Mutations in a minibinder against a ricin B lectin domain-containing protein

The site on this bacterial ricin B lectin domain-containing protein posed a mixed chemical problem. Its strands and loops presented aromatic and aliphatic side chains alongside arginines, asparagines and exposed backbone. A binder had to cover the greasy parts while replacing the hydrogen bonds that the polar groups would otherwise make with water.

Target sequence: MRKYSRTRRLMTASTVLVAGGVLLWPDAAVARPASPETPAGISGDFQLVNVETGKCATVAGGVSTENNVRLVQFNCDTHPSRRWTISTNNGNGRQFVNGQTRKCATVAGGVSTENNVELVQFNCDTHPSRRWFVTNWNGSSYQLVNAQTRKCMTVAGGVSTENNVHLVQFTCDTDPSRRWVLRRVGQILD

Starting minibinder, 63 residues: MRFRRIEVTRDEFGNPTAPADAVFYDPETGERYPADGHVPPKYDTLDLLELAAAGEFEAEVEE

Structure prediction before any mutation:
């Protein structure tokens, strides 16, 4: 019968077409960019401090783990809800995960691009509105730009320094309320 | 057009800092990214500052 079947072993060897000279691959092979994802040191825990108001982003009431609880500004105290774990950028932005509730900052409803749509917490799922770019550095602060809506995190009305003023999305203009300092919080254990 | 290299340093809280007009250079691809540029999907500005502080990218200013 076909002893050539035995050649199987050899054929493998002859498939030394390895020669990668096989044009079938090379040109279809995309140039593989050596683009690193963000280094591991770029994630971390931060307060998000509004440049205009000096207040911190937090979850209203500070403790509820329900979806759609509103985000507000509040004194930058040591409560865990004033802290956010900012994930690495996966090429489509970063999750901001609340230190108390473990929910993600997002835009209510997830899709509207209108100004003044409220920001809320929600399950950290894969929807793009759960992700934000930390971008547009001006020498001292960033804008936080929603990956779905392309709007900036800001304080409603833009000027009030009172606690519990809600956070909204708004056009990424030059108003200081669209800007945030990321204040890294060291783990002060105790 | 002329670029002067600068060093990205860390502030007292460990955050990377650079001038507002910094440009970040990827030596592997030759691409340049402004610090105040709107929205590159691949790198946000925090990426650029941290990569430069780590020595993976170079930071420059246009003269």
């Amino acid at each position: 019968m076909r002893k050539y079947s035995r050649t199987r072993r050899l054929m493998t060897a002859s498939t030394v077409l390895v020669a990668g000279g096989v044009l079938l691959w090379p040109d279809a092979a995309v140039a593989r960019p050596a683009s690193p994802e963000t280094p591991a040191g770029i994630s971390g825990d931060f307060q998000l401090v509004n440049v205009e108001t000096g207040k911190c982003a937090t979850v209203a009431g500070g403790v509820s783990t329900e979806n759609n609880v509103r985000l507000v500004q509040f004194n930058c105290d040591t409560h865990p809800s004033r802290r956010w774990t900012i994930s690495t950028n996966n090429g489509n932005g970063r999750q901001f995960v609340n230190g108390q509730t473990r929910k993600c900052a997002t835009v209510a409803g997830g899709v509207s691009t209108e100004n003044n749509v409220e920001l809320v917490q929600f399950n950290c799922d894969t929807h793009p509105s759960r992700r934000w770019f930390v971008t547009n550095w001006n020498g001292s602060s960033y804008q936080l730009v929603n990956a779905q809506t392309r709007k900036c995190m800001t304080v409603a009305g833009g000027v009030s320094t009172e606690n519990n003023v809600h956070l909204v999305q708004f056009t990424c203009d030059t108003d200081p309320s669209r800007r945030w300092v990321l204040r890294r919080v060291g783990q002060i254990l105790d | 057009m002329r670029f002067r290299r600068i060093e990205v340093t860390r502030d007292e809280f460990g955050n990377p800092t650079a001038p507002a007009d910094a440009v970040f250079y990827d030596p592997e691809t030759g691409e340049r990214y402004p610090a105040d540029g709107h929205v590159p999907p691949k790198y946000d500005t925090l990426d650029l500052l941290e990569l430069a502080a780590a020595g993976e990218f170079e930071a420059e200013v246009e003269e």

All structures and binding effects described here were predicted by computation, and none was measured. Each mutant was made from the best design so far, called the reference, and compared with it. The starting minibinder was the first reference.

Provided A20Q was present, the binder's hold on the target was predicted to stay about the same. Binder Ala20 sat in a loop against target Asn138, and glutamine rested on the same residue without finding a hydrogen bond for its amide. Binder Val39 picked up a contact with target Thr135, to no evident benefit. The mutation was not kept.

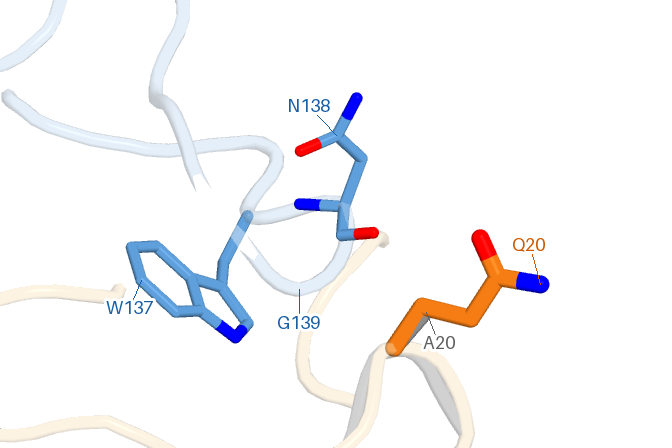
A20Q near target Trp137, Asn138 and Gly139, with the old side chain in gray, the new one in orange and target residues in blue. Throughout, dashed lines are the polar contacts of just the one model drawn; a bond that most other predictions lack is treated as absent in the text.

Predicted effect on affinity, D44P with L49F: severely detrimental. Binder Asp44, in the loop just before the first helix, had formed a salt bridge with target Arg94, hydrogen-bonded to the backbone of Val134 and lain against Phe133 and Val134. Binder Leu49, in that helix, had covered target Trp137 and Tyr142. The mutant could not be placed reliably on the target. Proline can supply neither of the aspartate's polar interactions, which was a plausible cause, but the two mutations were not separated and both were dropped.

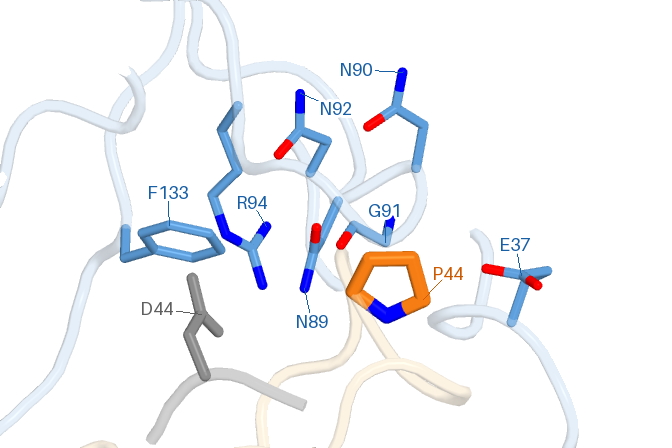
D44P overlaid on the reference pose, near target Asn89, Arg94 and Phe133.

The thing to know about N15D, A20L and E28K was that together they greatly weakened the predicted interaction. Binder Asn15, in the third strand, had hydrogen-bonded to the backbone of target Leu182. Of the two binder loop residues, Ala20 had touched target Asn138 and Glu28 had lacked a steady partner. No dependable bound arrangement emerged, so there were no new contacts to show which mutation mattered. The reference stood.

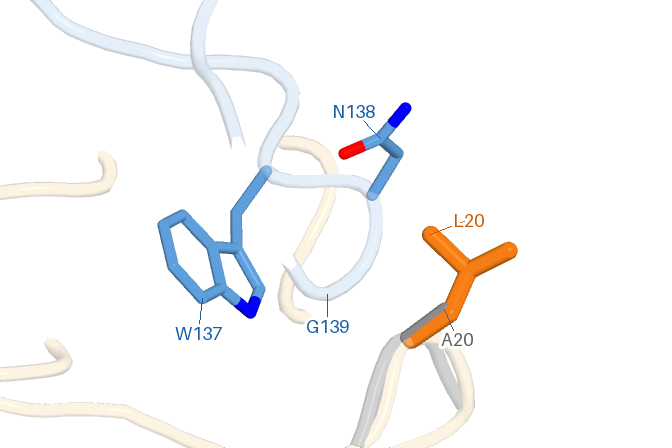
A20L overlaid on the reference pose, beside target Trp137, Asn138 and Gly139.

Modelled F13Y. Verdict: a predicted gain. Binder Phe13, in a loop, had only grazed target Arg184. Tyrosine lay against target Arg183, and its backbone made a hydrogen bond to Arg184. An aromatic ring with a polar edge is a good neighbour for arginine and may have seated the loop better, although no bond to the hydroxyl itself appeared. This mutant became the reference.

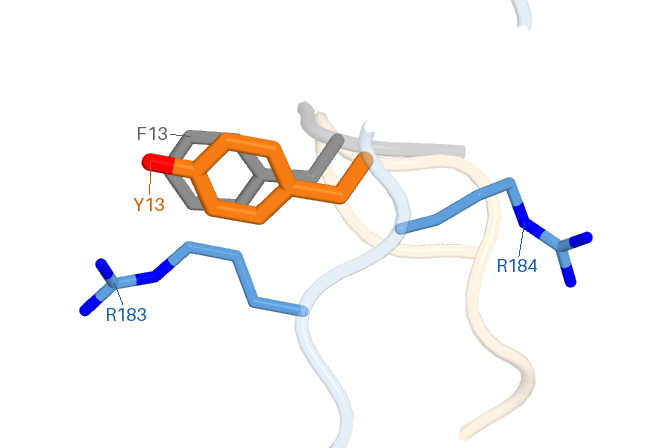
F13Y beside target Arg183 and Arg184.

With P19A and L46Q present, the binder's hold was expected to loosen. Binder loop position 19 brushed target Trp137 and Gly139 as either proline or alanine. In the helix, Gln46 kept the leucine's contacts with target Arg94, Val134 and Tyr142 and added a hydrogen bond to Tyr142. Elsewhere, binder Asp26 and Glu28 lost their salt bridges to target Arg6. The new bond may not have repaid the cost of burying an amide, or the loop may have slackened without proline. Neither mutation was kept.

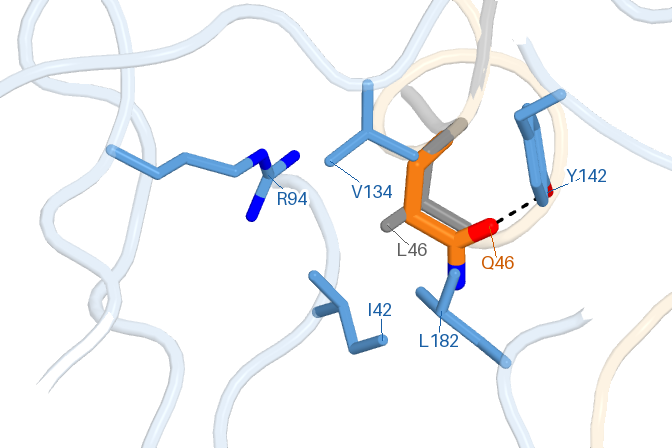
L46Q among target Ile42, Arg94, Val134, Tyr142 and Leu182.

Computed effect on affinity, D36R with H38N: beneficial. Both positions lay in a binder loop. Asp36 had skimmed target Asn136 and Trp137, whereas arginine skimmed only Trp137. The backbone hydrogen bond from binder position 38 moved from target Asn136 to Thr135, and binder Pro41 came to rest on target Phe133. Neither new side chain made a strong contact, which suggested that the pair worked by reseating the loop. Both were carried forward with F13Y.

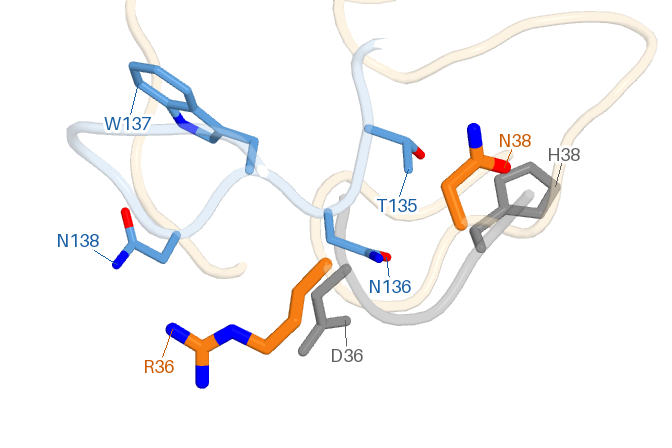
H38N and D36R alongside target Thr135, Asn136, Trp137 and Asn138.

The main point about T17V with L49Y was that the pair sharply weakened the modelled interaction. Binder position 17, in the third strand, still touched target Trp137, and Tyr49 still met Trp137 and Tyr142. The losses lay elsewhere: binder Ala35 no longer leaned on target Trp137, binder Gly37 lost a backbone hydrogen bond to target Asn136, and binder Pro41 left target Phe133. A new salt bridge from binder Glu56 to target Arg6 did not compensate. The bulkier tyrosine may have crowded the nearby loop, though it was not tested alone. The pair was discarded.

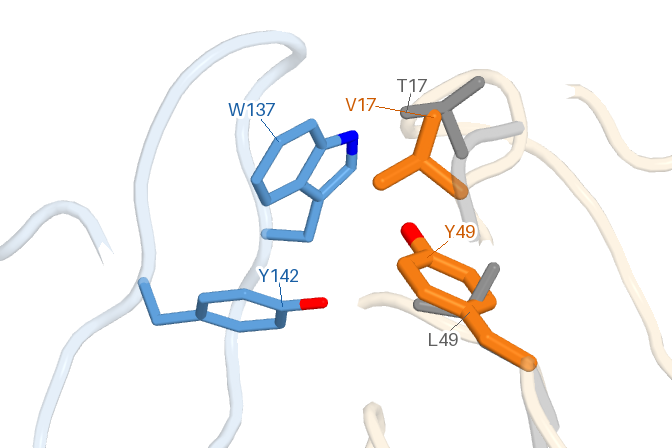
L49Y and T17V near target Trp137 and Tyr142.

Evaluated Y13H. Verdict: a predicted loss. Histidine made a backbone hydrogen bond to target Arg184 but gave up the tyrosine's contact with Arg183. Binder Asn38 also lost its bond to target Thr135, and binder Pro40 its contact with target Phe133. Of the three rings seen at this position, only tyrosine settled against target Arg183, so that contact seemed to matter more than the backbone bond. Tyr13 stayed in the binder.

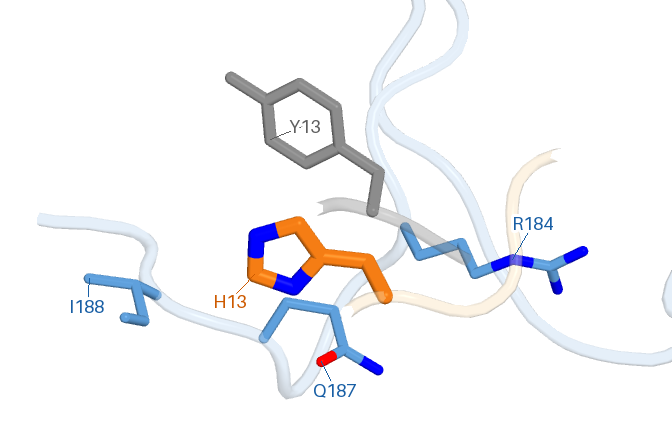
Y13H near target Arg184, Gln187 and Ile188.

Once P19T, D44N and L51R were in place, the binder's hold was predicted to loosen drastically. Binder Pro19 had made only glancing contact with target Trp137, and binder Leu51, in the helix, had no steady partner in this reference. Binder Asp44 had been far more engaged, and asparagine preserved its shape while removing the charge that paired with target Arg94. The mutant had no trustworthy pose. The lost charge was a reasonable suspect, but the other mutations could have contributed, and all three were dropped.

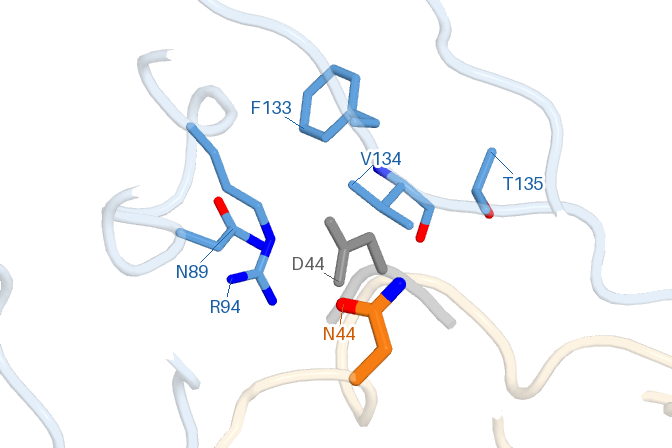
D44N overlaid on the reference pose, near target Asn89, Arg94, Phe133 and Val134.

Effect on affinity, K42E with D47N: little or none expected. Binder Lys42, in a loop, had lightly touched target Asn89, and glutamate stayed just as peripheral beside Asn89 and Gly91. In the helix, binder Asn47 kept the aspartate's hydrogen bond to target Asn89 but lost its salt bridge to Arg94. That bridge appeared dispensable, unless the two mutations offset each other. The reference was unchanged.

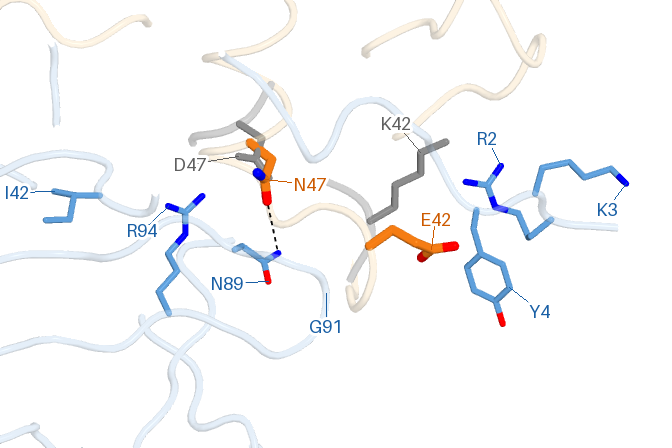
D47N and K42E near target Ile42, Asn89, Gly91 and Arg94.

The thing to know about D44F was that it greatly weakened the predicted interaction. Phenylalanine lay against target Phe133 and Thr135, but the salt bridge to Arg94 and the hydrogen bond to the Val134 backbone were gone. The binder shifted, its Pro40 and Pro41 left target Phe133, and a few new contacts elsewhere did not make up the difference. This single mutation agreed with the proline and asparagine mutants in suggesting that binder position 44 needed a small, negatively charged hydrogen-bond acceptor. Aspartate was retained.

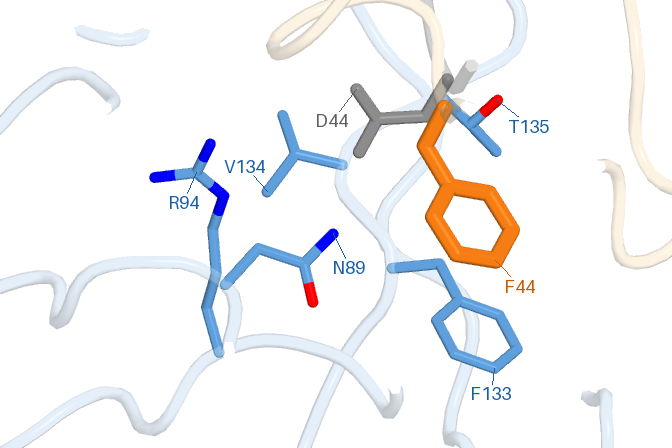
D44F among target Asn89, Arg94, Phe133, Val134 and Thr135.

Modelled A35G. Verdict: a loss in predicted affinity. Binder Ala35, in a loop, had both leaned on target Trp137 and shared a backbone hydrogen bond with it. Glycine kept the bond but lost the packing, and binder Pro40 and Pro41 came away from target Phe133. The methyl group probably filled space against the tryptophan while also restraining the loop. Alanine stayed.

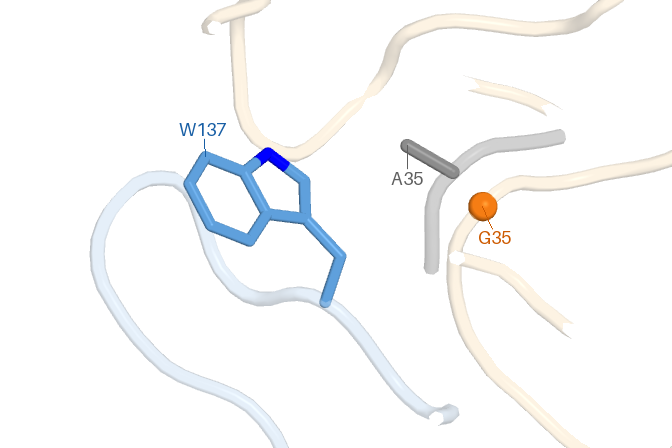
A35G beside target Trp137.

Provided R36L was present, the binder's grip was expected to hold about level. Binder Arg36 had scarcely reached target Trp137, while leucine settled against Asn136. Binder Asn15 gained a hydrogen bond to target Arg184, and binder Pro41 lost its contact with target Phe133. The earlier gain from D36R and H38N therefore seemed not to require a positive charge at position 36. The reference kept arginine.

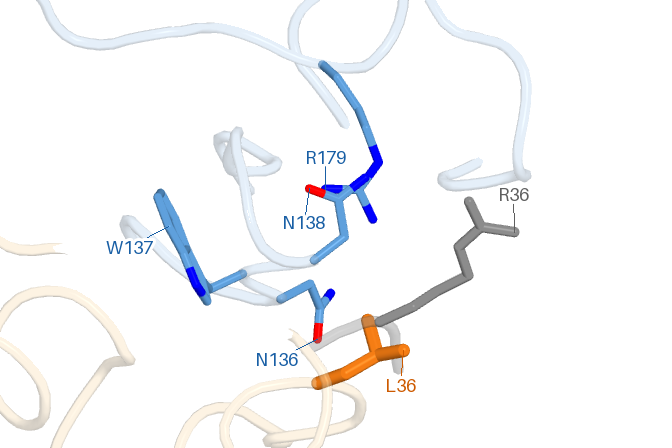
R36L near target Asn136, Trp137, Asn138 and Arg179.

Predicted effect on affinity, R10A: detrimental. Binder Arg10, in the second strand, had sat close to the like charge of target Arg184. Alanine removed that apparent repulsion and made no steady contact of its own. The pose shifted, with binder Asn15 bonding to target Arg184, binder Asp47 pressing on target Asn89 and binder Pro41 leaving target Phe133. These contacts did not explain the loss well, although the arginine may have helped maintain the binder's shape. It was retained.

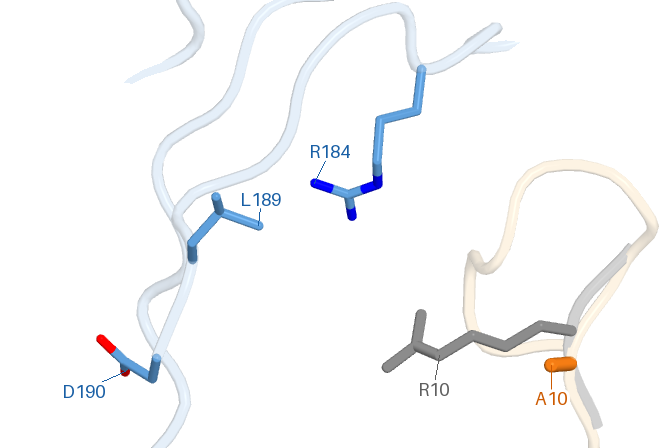
R10A near target Arg184, Leu189 and Asp190.

What mattered about A18M was that it weakened the computed interaction. This binder loop residue reached target Trp137 through a backbone hydrogen bond, which methionine preserved without adding any packing. The binder moved on the target, and its Asn15 gained a hydrogen bond to target Arg184. The longer side chain may have been hard to accommodate, but the contacts showed no clear cause. The mutation was dropped.

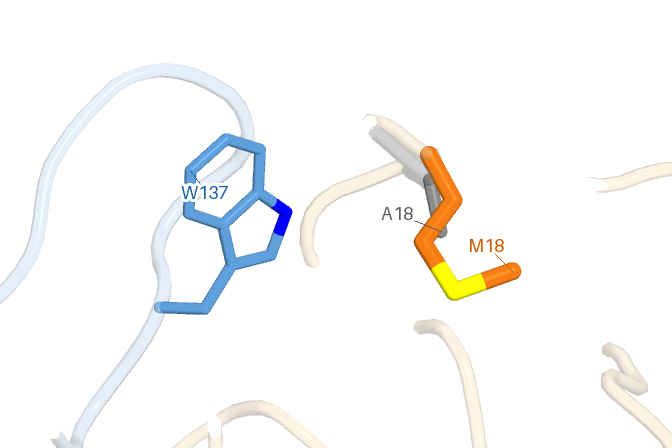
A18M beside target Trp137.

Evaluated N15D, T17V and T45A together. Verdict: a predicted gain. Binder Asp15 traded the asparagine's hydrogen bond to target Leu182 for a salt bridge with Arg184, a hydrogen bond to that residue's backbone and packing against both Arg183 and Arg184. Binder Val17 only brushed target Trp137 and Gly139, where threonine had rested on Trp137. At the start of the helix, binder Ala45 kept the backbone hydrogen bond with target Val134 and the packing on Thr135 and Tyr142. It gave up the threonine's hydrogen bonds to target Thr135 and Asn136 and its contact with Trp137.

Binder Gly37 now bonded through its backbone to those same target residues, Thr135 and Asn136, while binder Asn38 lost its bond to target Thr135 and binder Pro40 and Asp44 left target Phe133. The new charge pair and the resettled loop were both plausible sources of the gain, and no mutation could be credited alone. N15D and T17V had each appeared in a mutant predicted to bind far more weakly, so those outcomes evidently depended on the accompanying mutations. All three entered the reference.

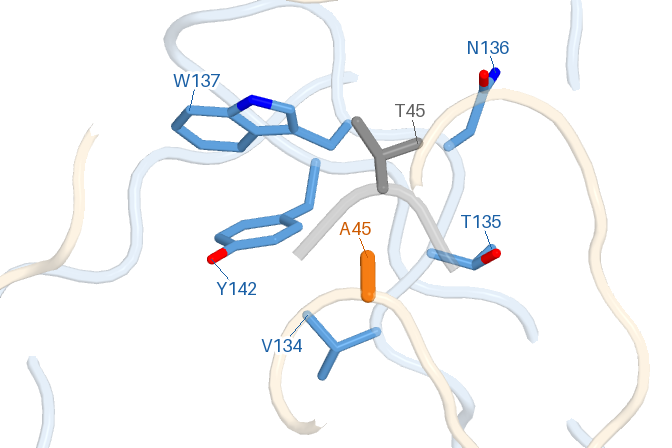
T45A among target Val134, Thr135, Asn136, Trp137 and Tyr142.

With A45G present, the binder's hold was predicted to loosen severely. Binder Ala45 had fitted against target Thr135 and Tyr142 while pairing its backbone with Val134, and the glycine mutant could not be positioned with any certainty. Removing the methyl group probably cost both packing and helix stability, since threonine and alanine had each supported the backbone bond. Alanine was retained.

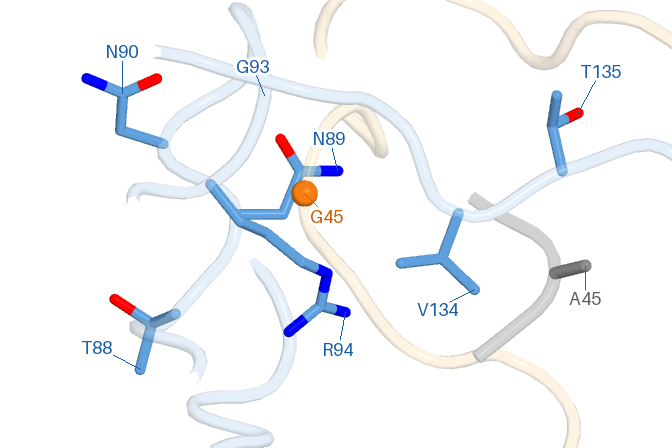
A45G overlaid on the reference pose, near target Asn89, Arg94, Val134 and Thr135.

The best design overall carried F13Y, N15D, T17V, D36R, H38N and T45A. It was predicted to bind far better than the starting minibinder, and its interface was modelled with confidence.

Final sequence: MRFRRIEVTRDEYGDPVAPADAVFYDPETGERYPARGNVPPKYDALDLLELAAAGEFEAEVEE

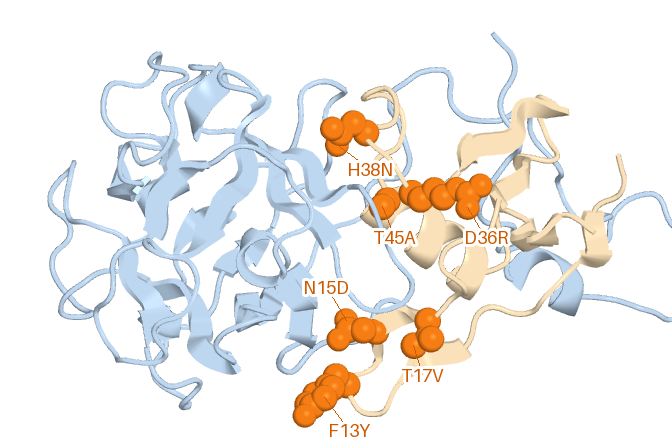
The whole final complex, with the target in pale blue, the binder in pale orange and the side chains that differ from the start as orange spheres.

The predictions favored a binder anchored where its loop entered the first helix. That meant aspartate at binder position 44 to engage target Arg94 and the Val134 backbone, a small side chain at 45 to fit against target Thr135 and Tyr142, and probably leucines at 46 and 49 to cover target Ile42, Val134, Trp137 and Tyr142. Along target Thr135 to Trp137, they favored backbone hydrogen bonds from small binder residues, namely Ala18, Ala35 and Gly37. Target Arg183 and Arg184 were best served by binder Tyr13 and the carboxylates of Asp15 and Glu50, with binder Arg10 left in place despite its charge.

Binder positions 20, 36, 42 and 47 each tolerated at least one substitution. The predictions disfavored replacing binder Asp44, placing glycine at 35 or 45, methionine at 18 or histidine at 13. With less certainty, because these came paired with other mutations, they also disfavored a polar side chain at 46 and an aromatic ring at 49.